Client: The target is an HPt domain-containing protein from Rhodobacterales.

Target sequence: MSGLQLSSSALIRLRAGFLRVHVERHDRMEEILAAARAGEASSDDLSEAQTILHRIAGAAGSLGLAPLGDAARETELVFIAVLEDGQGEVQECITALDWFLGLSLDYCDAA

Starting binder: MRELRRRIAELQRELHPLWLRMRALRQRIRSGSAGGDAPRVREELRELYAEYSAIARVRDAVVRELRARRREAEARRR

Co-folded model of the target and the binder:
């Protein structure tokens, strides 16, 4: 109900904090991608990637990072379809994550 | 590092239309609009995954090199 209005300086600080964490999220998902390509990713690894994507999708748009957030949501929907709904194969998750990480790399240089 | 970033951008430009085509095919299958064509759409999707993977493998090598250069530059600043 009551809205929280973010000041310009608060928004800048939140974005900077998000981008610092983003490097670690990106690197973890690269590890998951490499494991998945090798046939070595556990279901827990894939669920971890899904959780990371969900967090990025939920936060990035409000921080002025809409392209990153939109890409994370699109990728998350592929993971949901495969992992939760049984619609498709793990290769679709691998391809989607690869696509996401290509865009995500541009946001790792912000620090 | 400017050259490596340019190379990555070029490879991503090649990957993007493949991703858009794969997205469209996935939507047709999941919405049911492929109907009796679903097996043929799945075969086309499989071919696109293979094409995407080949290009992505090349891009991954360039990304690894870029990361190595960043680590070297970071180490020199300390």
């Amino acid at each position: 109900m009551s809205g929280l209005q973010l000041s310009s300086s608060a928004l800048i600080r939140l974005r900077a904090g998000f981008l610092r964490v983003h490097v670690e999220r990106h690197d973890r998902m690269e590890e998951i991608l490499a494991a998945a390509r090798a046939g070595e990713a556990s279901s827990d690894d894939l669920s971890e990637a899904q959780t990371i994507l969900h967090r990025i999708a939920g936060a990035a748009g409000s921080l002025g990072l809409a392209p990153l957030g939109d890409a994370a949501r699109e990728t998350e929907l592929v993971f949901i379809a495969v992992l939760e709904d049984g619609q498709g194969e793990v290769q679709e998750c691998i391809t989607a994550l690869d696509w996401f990480l290509g865009l995500s790399l541009d946001y790792c240089d912000a620090a | 590092m400017r050259e490596l970033r340019r190379r990555i951008a070029e490879l991503q430009r090649e990957l993007h239309p493949l991703w858009l085509r794969m997205r469209a095919l996935r939507q047709r299958i999941r919405s049911g609009s492929a109907g009796g064509d679903a097996p043929r759409v799945r075969e086309e999707l499989r071919e696109l995954y293979a094409e995407y993977s080949a290009i992505a493998r090349v891009r991954d090598a360039v990304v690894r090199e870029l990361r190595a250069r960043r680590r070297e530059a970071e180490a020199r600043r300390r």

Consultant: The structures and all effects on binding are computed, so they are plausible estimates rather than measurements.

Client: What does R59Y do to the starting binder?

Consultant: Predicted binding is weaker. Arg59, on the binder's second helix, forms a salt bridge with the target's Asp98, despite lying near the target's positive Arg37. With tyrosine there, the binder cannot be placed reliably, perhaps because a neutral ring cannot replace that charge pairing. The starting design remains the current lead.

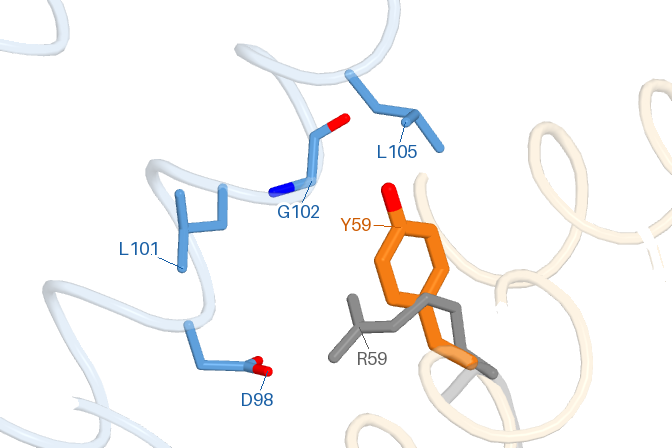
R59Y laid onto the earlier pose near the target's Asp98, Leu101, Gly102 and Leu105, with the old side chain gray, the new one orange and target residues blue. The close-ups each come from a single predicted structure, whose polar contacts are dashed; the text goes by what most predictions agree on, which may be fewer bonds.

Client: And W19F, on the first helix?

Consultant: Predicted binding is much stronger, making this the current lead. Trp19 hydrogen-bonds to the target's Glu74 and lies against Thr95, Ala96 and Trp99. The smaller Phe19 gives up that bond and Thr95, keeps Ala96 and Trp99, and reaches Val78.

Nearby, the binder's His16 gains a hydrogen bond to Glu74 and contact with Trp99, and its Gln12 bonds to the Trp99 backbone, though its Arg23 loses a salt bridge to Glu74. A compact, nonpolar ring probably fits this hydrophobic patch better and lets its neighbors settle in.

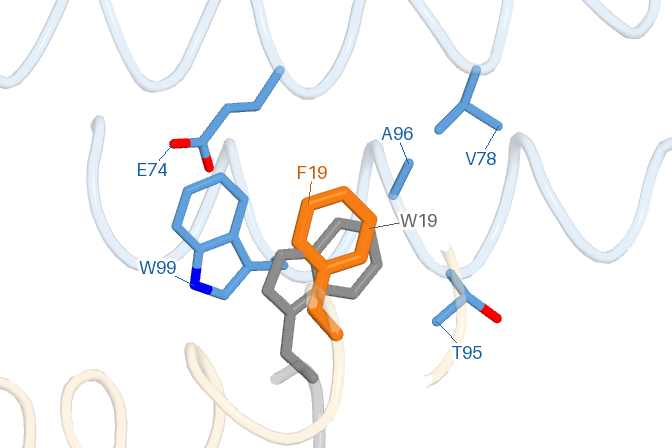
W19F with the target's Glu74, Val78, Thr95, Ala96 and Trp99.

Client: What about Y52F?

Consultant: It is expected to hurt badly, so Tyr52 stays. From the second helix, this tyrosine rests against the target's Thr95, Asp98 and Trp99, and hydrogen-bonds to both Asp98 and the Trp99 backbone. Phenylalanine still touches Thr95 and Trp99 but makes neither bond. Since only the hydroxyl differs, that group appears to be an important anchor.

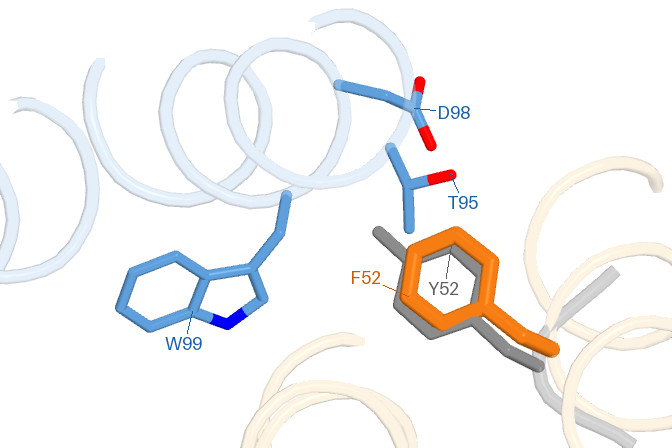
Y52F with the target's Thr95, Asp98 and Trp99.

Client: How does R5S fare?

Consultant: Predicted binding is weaker, and the current lead stands. Arg5, early in the first helix, forms salt bridges with the target's Asp106 and Asp109. Serine is short and uncharged and makes no lasting contact. A new hydrogen bond from the binder's Arg67 to the target's His26 apparently does not compensate.

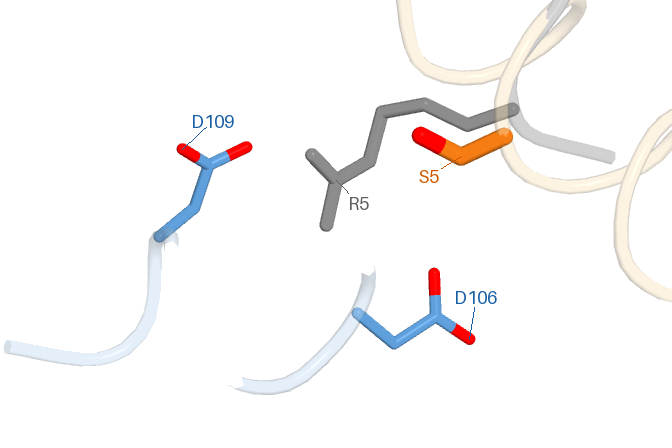
R5S with the target's Asp106 and Asp109.

Client: The binder's Asp60 sits near the target's Asp98, another negative charge. What happens with D60S?

Consultant: Predicted binding is far weaker, with no dependable placement of the binder, so Asp60 is kept. Removing a repulsion does not explain that. In the starting design this second-helix aspartate also pairs with the target's Arg37, which hints at a useful role, but that bridge is not evident in the current lead.

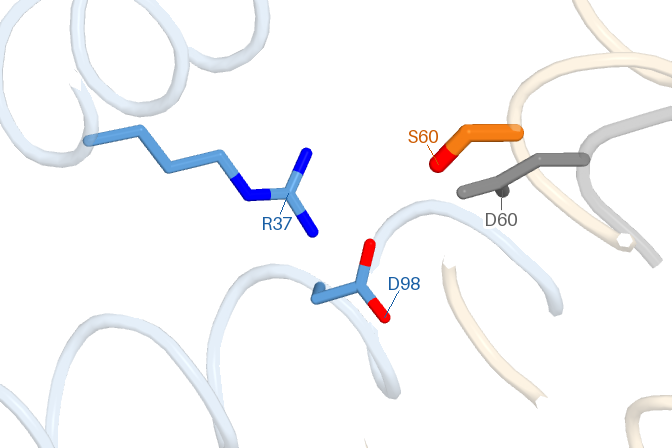
D60S with the target's Arg37 and Asp98.

Client: What is the effect of H16D?

Consultant: Predicted binding is about the same, and the substitution is not adopted. His16, on the first helix, hydrogen-bonds to the target's Glu74 and leans on Trp99, whereas aspartate only hydrogen-bonds to Trp99. The binder's Phe19 loses the target's Val78, and its Arg23 trades a bond to the Glu74 backbone for a salt bridge with that residue. The gains and losses may roughly cancel.

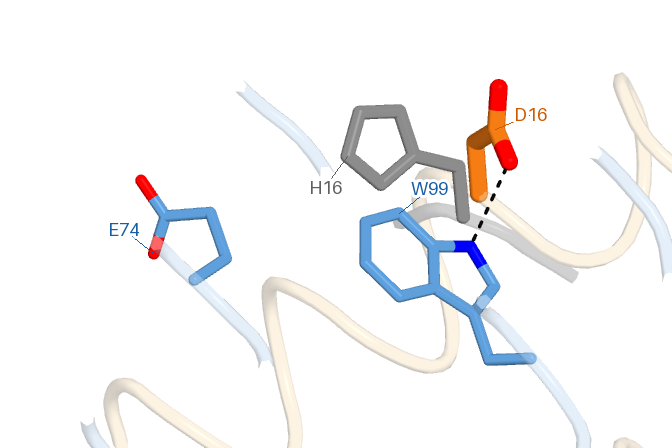
H16D with the target's Glu74 and Trp99.

Client: Suppose M22I and R67A are made together.

Consultant: The pair is expected to make little difference, so the current lead is unchanged. Met22, on the first helix, only grazes the target's Thr95, while Arg67, on the second, has a salt bridge to the target's Glu30. Neither replacement holds a contact. Both interactions look dispensable, although one substitution could be masking the other.

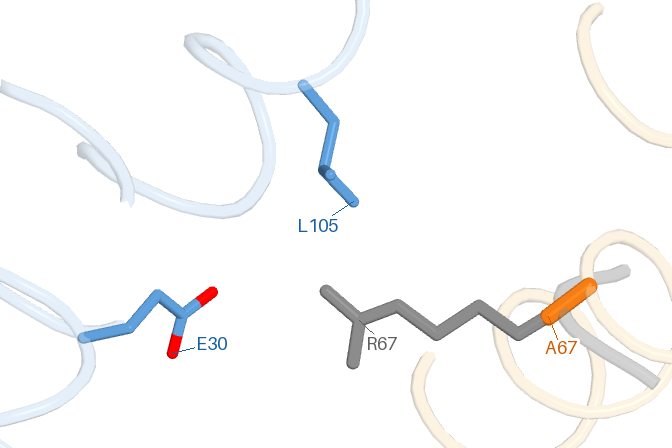
R67A with the target's Glu30 and Leu105.

Client: And R67Y alone?

Consultant: That is expected to hurt, and Arg67 stays. Tyrosine exchanges the salt bridge with the target's Glu30 for contact with Leu105. The alanine candidate also lacks the bridge yet holds level, so its loss may not be the whole cause. A bulky ring may simply sit poorly here.

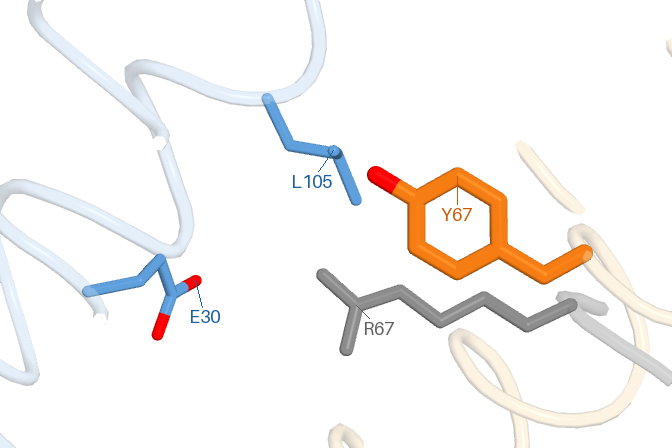
R67Y with the target's Glu30 and Leu105.

Client: What does the added hydroxyl of F19Y do?

Consultant: Predicted binding is much weaker, so Phe19 is retained. Tyr19 hydrogen-bonds to the target's Glu74 and touches Thr95, Ala96 and Trp99, but loses Val78, much like the original tryptophan. The binder's His16 and Arg23 lose their hydrogen bonds to Glu74, and its Gln12 loses the one to the Trp99 backbone. His16 bonds to Trp99 instead. Both rings that can donate a hydrogen bond fare worse than phenylalanine, suggesting that engaging Glu74 from here disturbs a better arrangement.

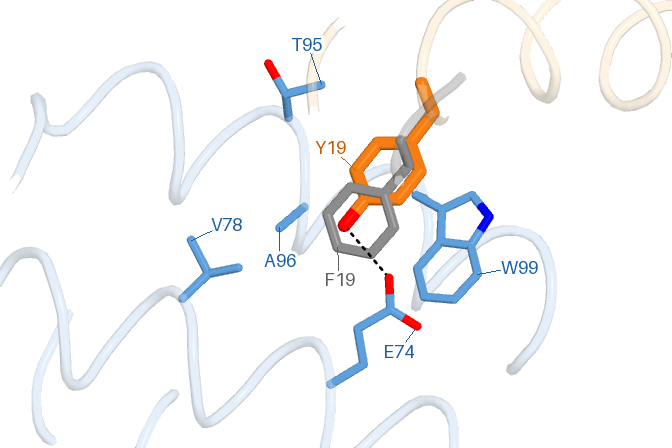
F19Y with the target's Glu74, Val78, Thr95, Ala96 and Trp99.

Client: How about R59H?

Consultant: It is expected to hurt severely and is set aside. Arg59 bridges to the target's Asp98, and with histidine the binder's position becomes uncertain. Histidine is shorter and mostly neutral, so, like tyrosine, it is probably a poor partner for that carboxylate.

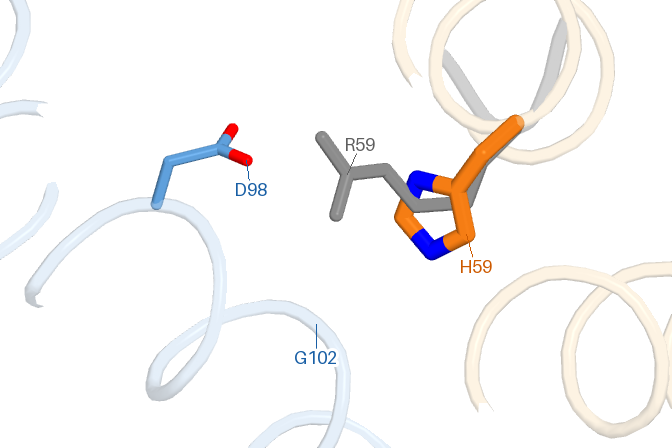
R59H laid onto the earlier pose near the target's Asp98 and Gly102.

Client: What comes of R5G?

Consultant: Predicted binding is far weaker, and Arg5 stays. Like serine, glycine gives up the salt bridges to the target's Asp106 and Asp109. It may also loosen the first helix through its flexible backbone, which could explain the larger penalty.

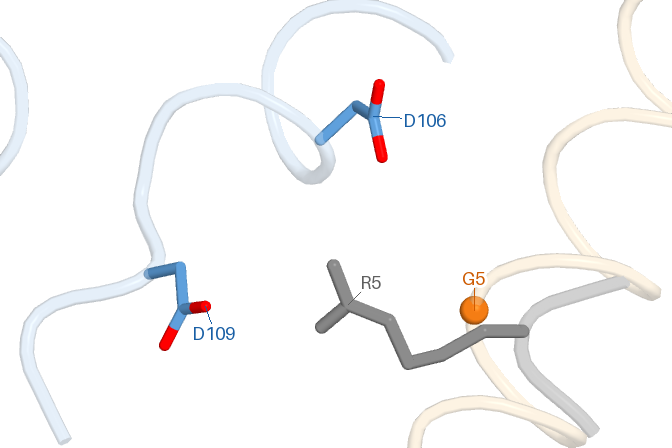
R5G with the target's Asp106 and Asp109.

Client: What about R26F with S53D?

Consultant: Together they are expected to help, and this candidate becomes the current lead. Arg26, on the first helix, touches the target's Glu92 and forms a salt bridge with it; Phe26 keeps the contact without the charge. Position 53, on the second helix, has no regular target contact before or after. The binder's Tyr49 also picks up the target's Gln91 and Thr95. The Arg26 bridge seems unnecessary, but neither substitution can be credited alone.

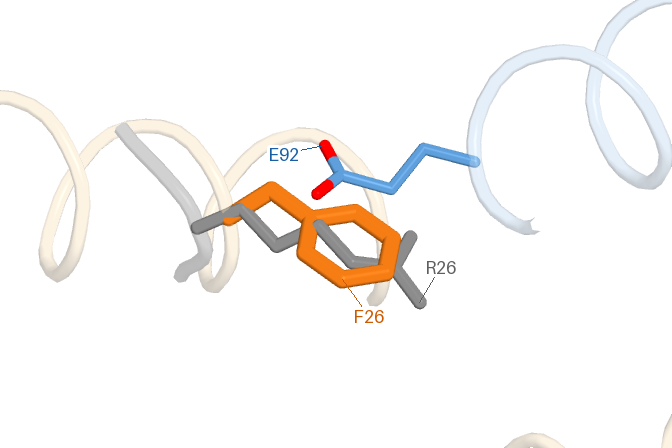
R26F with the target's Glu92.

Client: Does R70M change anything?

Consultant: Predicted binding is essentially unchanged, so the current lead keeps Arg70. Late in the second helix, it lies against the target's Asp109 and forms a salt bridge with it. Methionine preserves the contact only, which suggests that a long, neutral side chain can suffice.

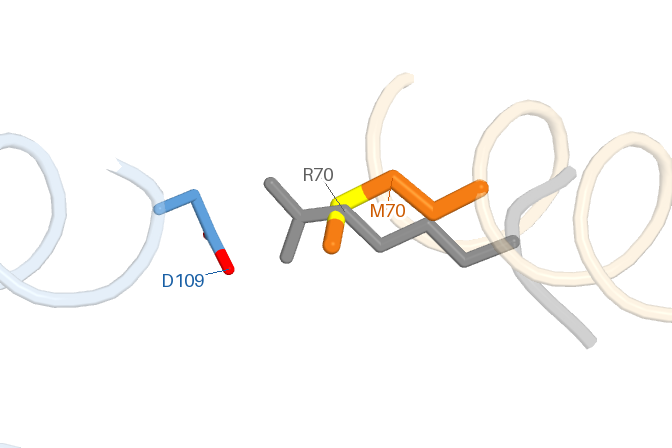
R70M with the target's Asp109.

Client: And Q12R with R23D, both on the first helix?

Consultant: Predicted binding is much weaker, and neither is carried forward. Gln12 hydrogen-bonds to the backbone of the target's Trp99 and touches Gly102. Arg12 moves that bond to the Gly102 backbone and adds a salt bridge with Asp106. Meanwhile, Arg23 lies along the target's Glu74 and Val78, and Asp23 instead puts a negative charge beside Glu74.

The binder's His16 also loses its bond to Glu74, and its Phe19 loses Val78. Repulsion from Asp23 is a plausible cause, but the two effects cannot be separated.

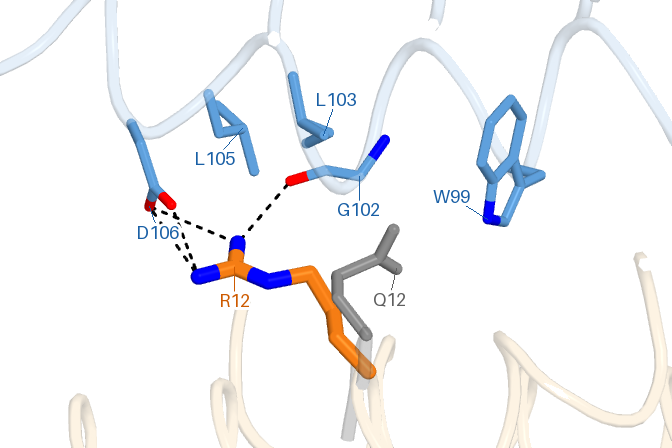
Q12R with the target's Trp99, Gly102, Leu103, Leu105 and Asp106.

Client: How do L15F and R70A fare together?

Consultant: They are expected to hurt greatly and are dropped. Leu15, on the first helix, just brushes the target's Trp99, and Arg70 pairs with the target's Asp109. The candidate has no trustworthy bound arrangement. Phenylalanine might crowd Trp99, or alanine might lose the contact that methionine preserves at position 70.

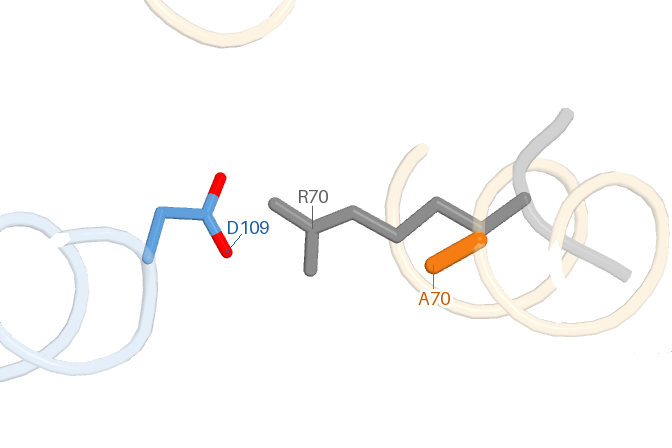
R70A with the target's Asp109.

Client: What about L15M with R59K?

Consultant: Predicted binding is far weaker, so the current lead stands. Leu15's light touch on the target's Trp99 and Arg59's bridge to Asp98 give way to a complex that cannot be modelled reliably. Lysine keeps the charge but lacks arginine's reach and broad hydrogen-bonding group. That may matter, though Met15 could equally be responsible.

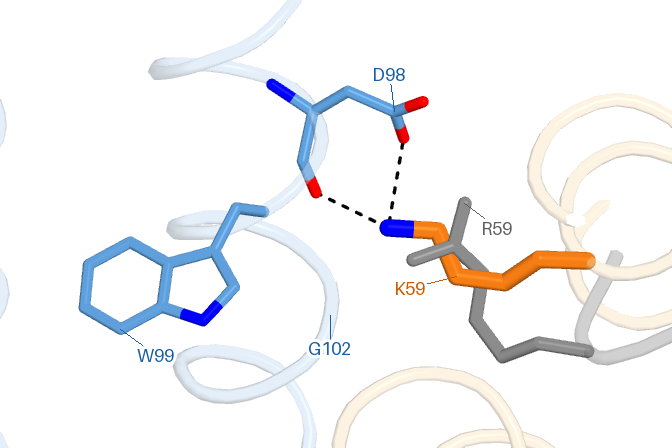
R59K laid onto the earlier pose near the target's Asp98, Trp99 and Gly102.

Client: What does Y49S do?

Consultant: It is expected to help, and this candidate is now the current lead. Tyr49, on the second helix, rests against the target's Gln91 and Thr95, while serine makes no persistent contact. The contacts do not explain the gain, though a smaller side chain may let the helices seat more comfortably.

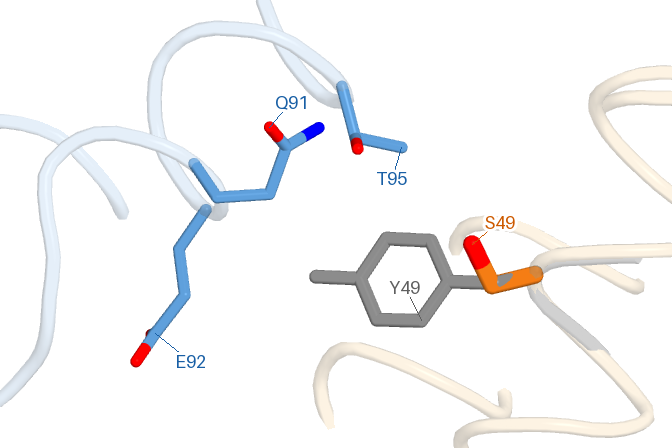
Y49S with the target's Gln91, Glu92 and Thr95.

Client: And H16D on this current lead?

Consultant: Here predicted binding is much weaker, so His16 stays. As before, aspartate hydrogen-bonds to the target's Trp99 instead of Glu74, the binder's Phe19 loses Val78, and its Arg23 switches to a salt bridge with Glu74. The same contact changes now carry a large cost, for reasons they do not reveal. Tolerance of a substitution seems to depend on the rest of the binder.

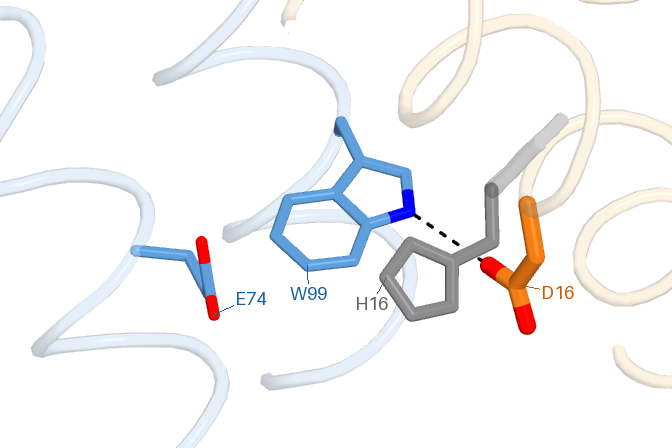
H16D with the target's Glu74 and Trp99.

Client: Which design is best overall?

Consultant: The one carrying W19F, R26F, S53D and Y49S. Its predicted binding is much stronger than the starting binder's, and its interface is modelled with confidence.

Final sequence: MRELRRRIAELQRELHPLFLRMRALFQRIRSGSAGGDAPRVREELRELSAEYDAIARVRDAVVRELRARRREAEARRR

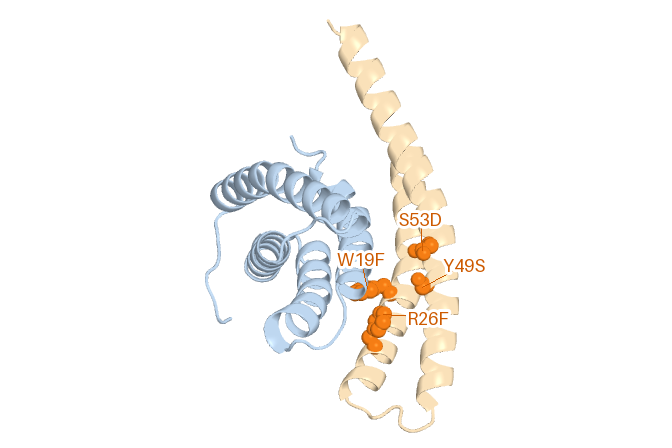
The final complex, with the target pale blue, the binder pale orange and side chains that differ from the start as orange spheres.

Client: So what does this target want from a binder?

Consultant: The predictions favor an interface centered on the target's Trp99. On the binder's first helix, position 19 needs a compact, nonpolar ring against Val78, Ala96 and Trp99. Around it, His16 and Arg23 engage the target's Glu74, and Gln12 bonds to the Trp99 backbone. Position 5 prefers a long, positive side chain facing the target's Asp106 and Asp109.

On the second helix, the predictions favor Tyr52, with its hydroxyl, and Arg59, both engaging the target's Asp98. Asp60 is worth keeping despite its charge. Small serine is preferred to tyrosine at 49, and Phe26 and Asp53 are supported only as a pair. The salt bridges from binder positions 67 and 70 appear optional.

The things to avoid are hydrogen-bonding rings at 19, tyrosine at 67, serine or glycine at 5, and replacing Arg59. Aspartate at 16 or 23, close to the target's Glu74, looks risky, as does enlarging Leu15, although the substitutions at 15 and 23 appear only in pairs.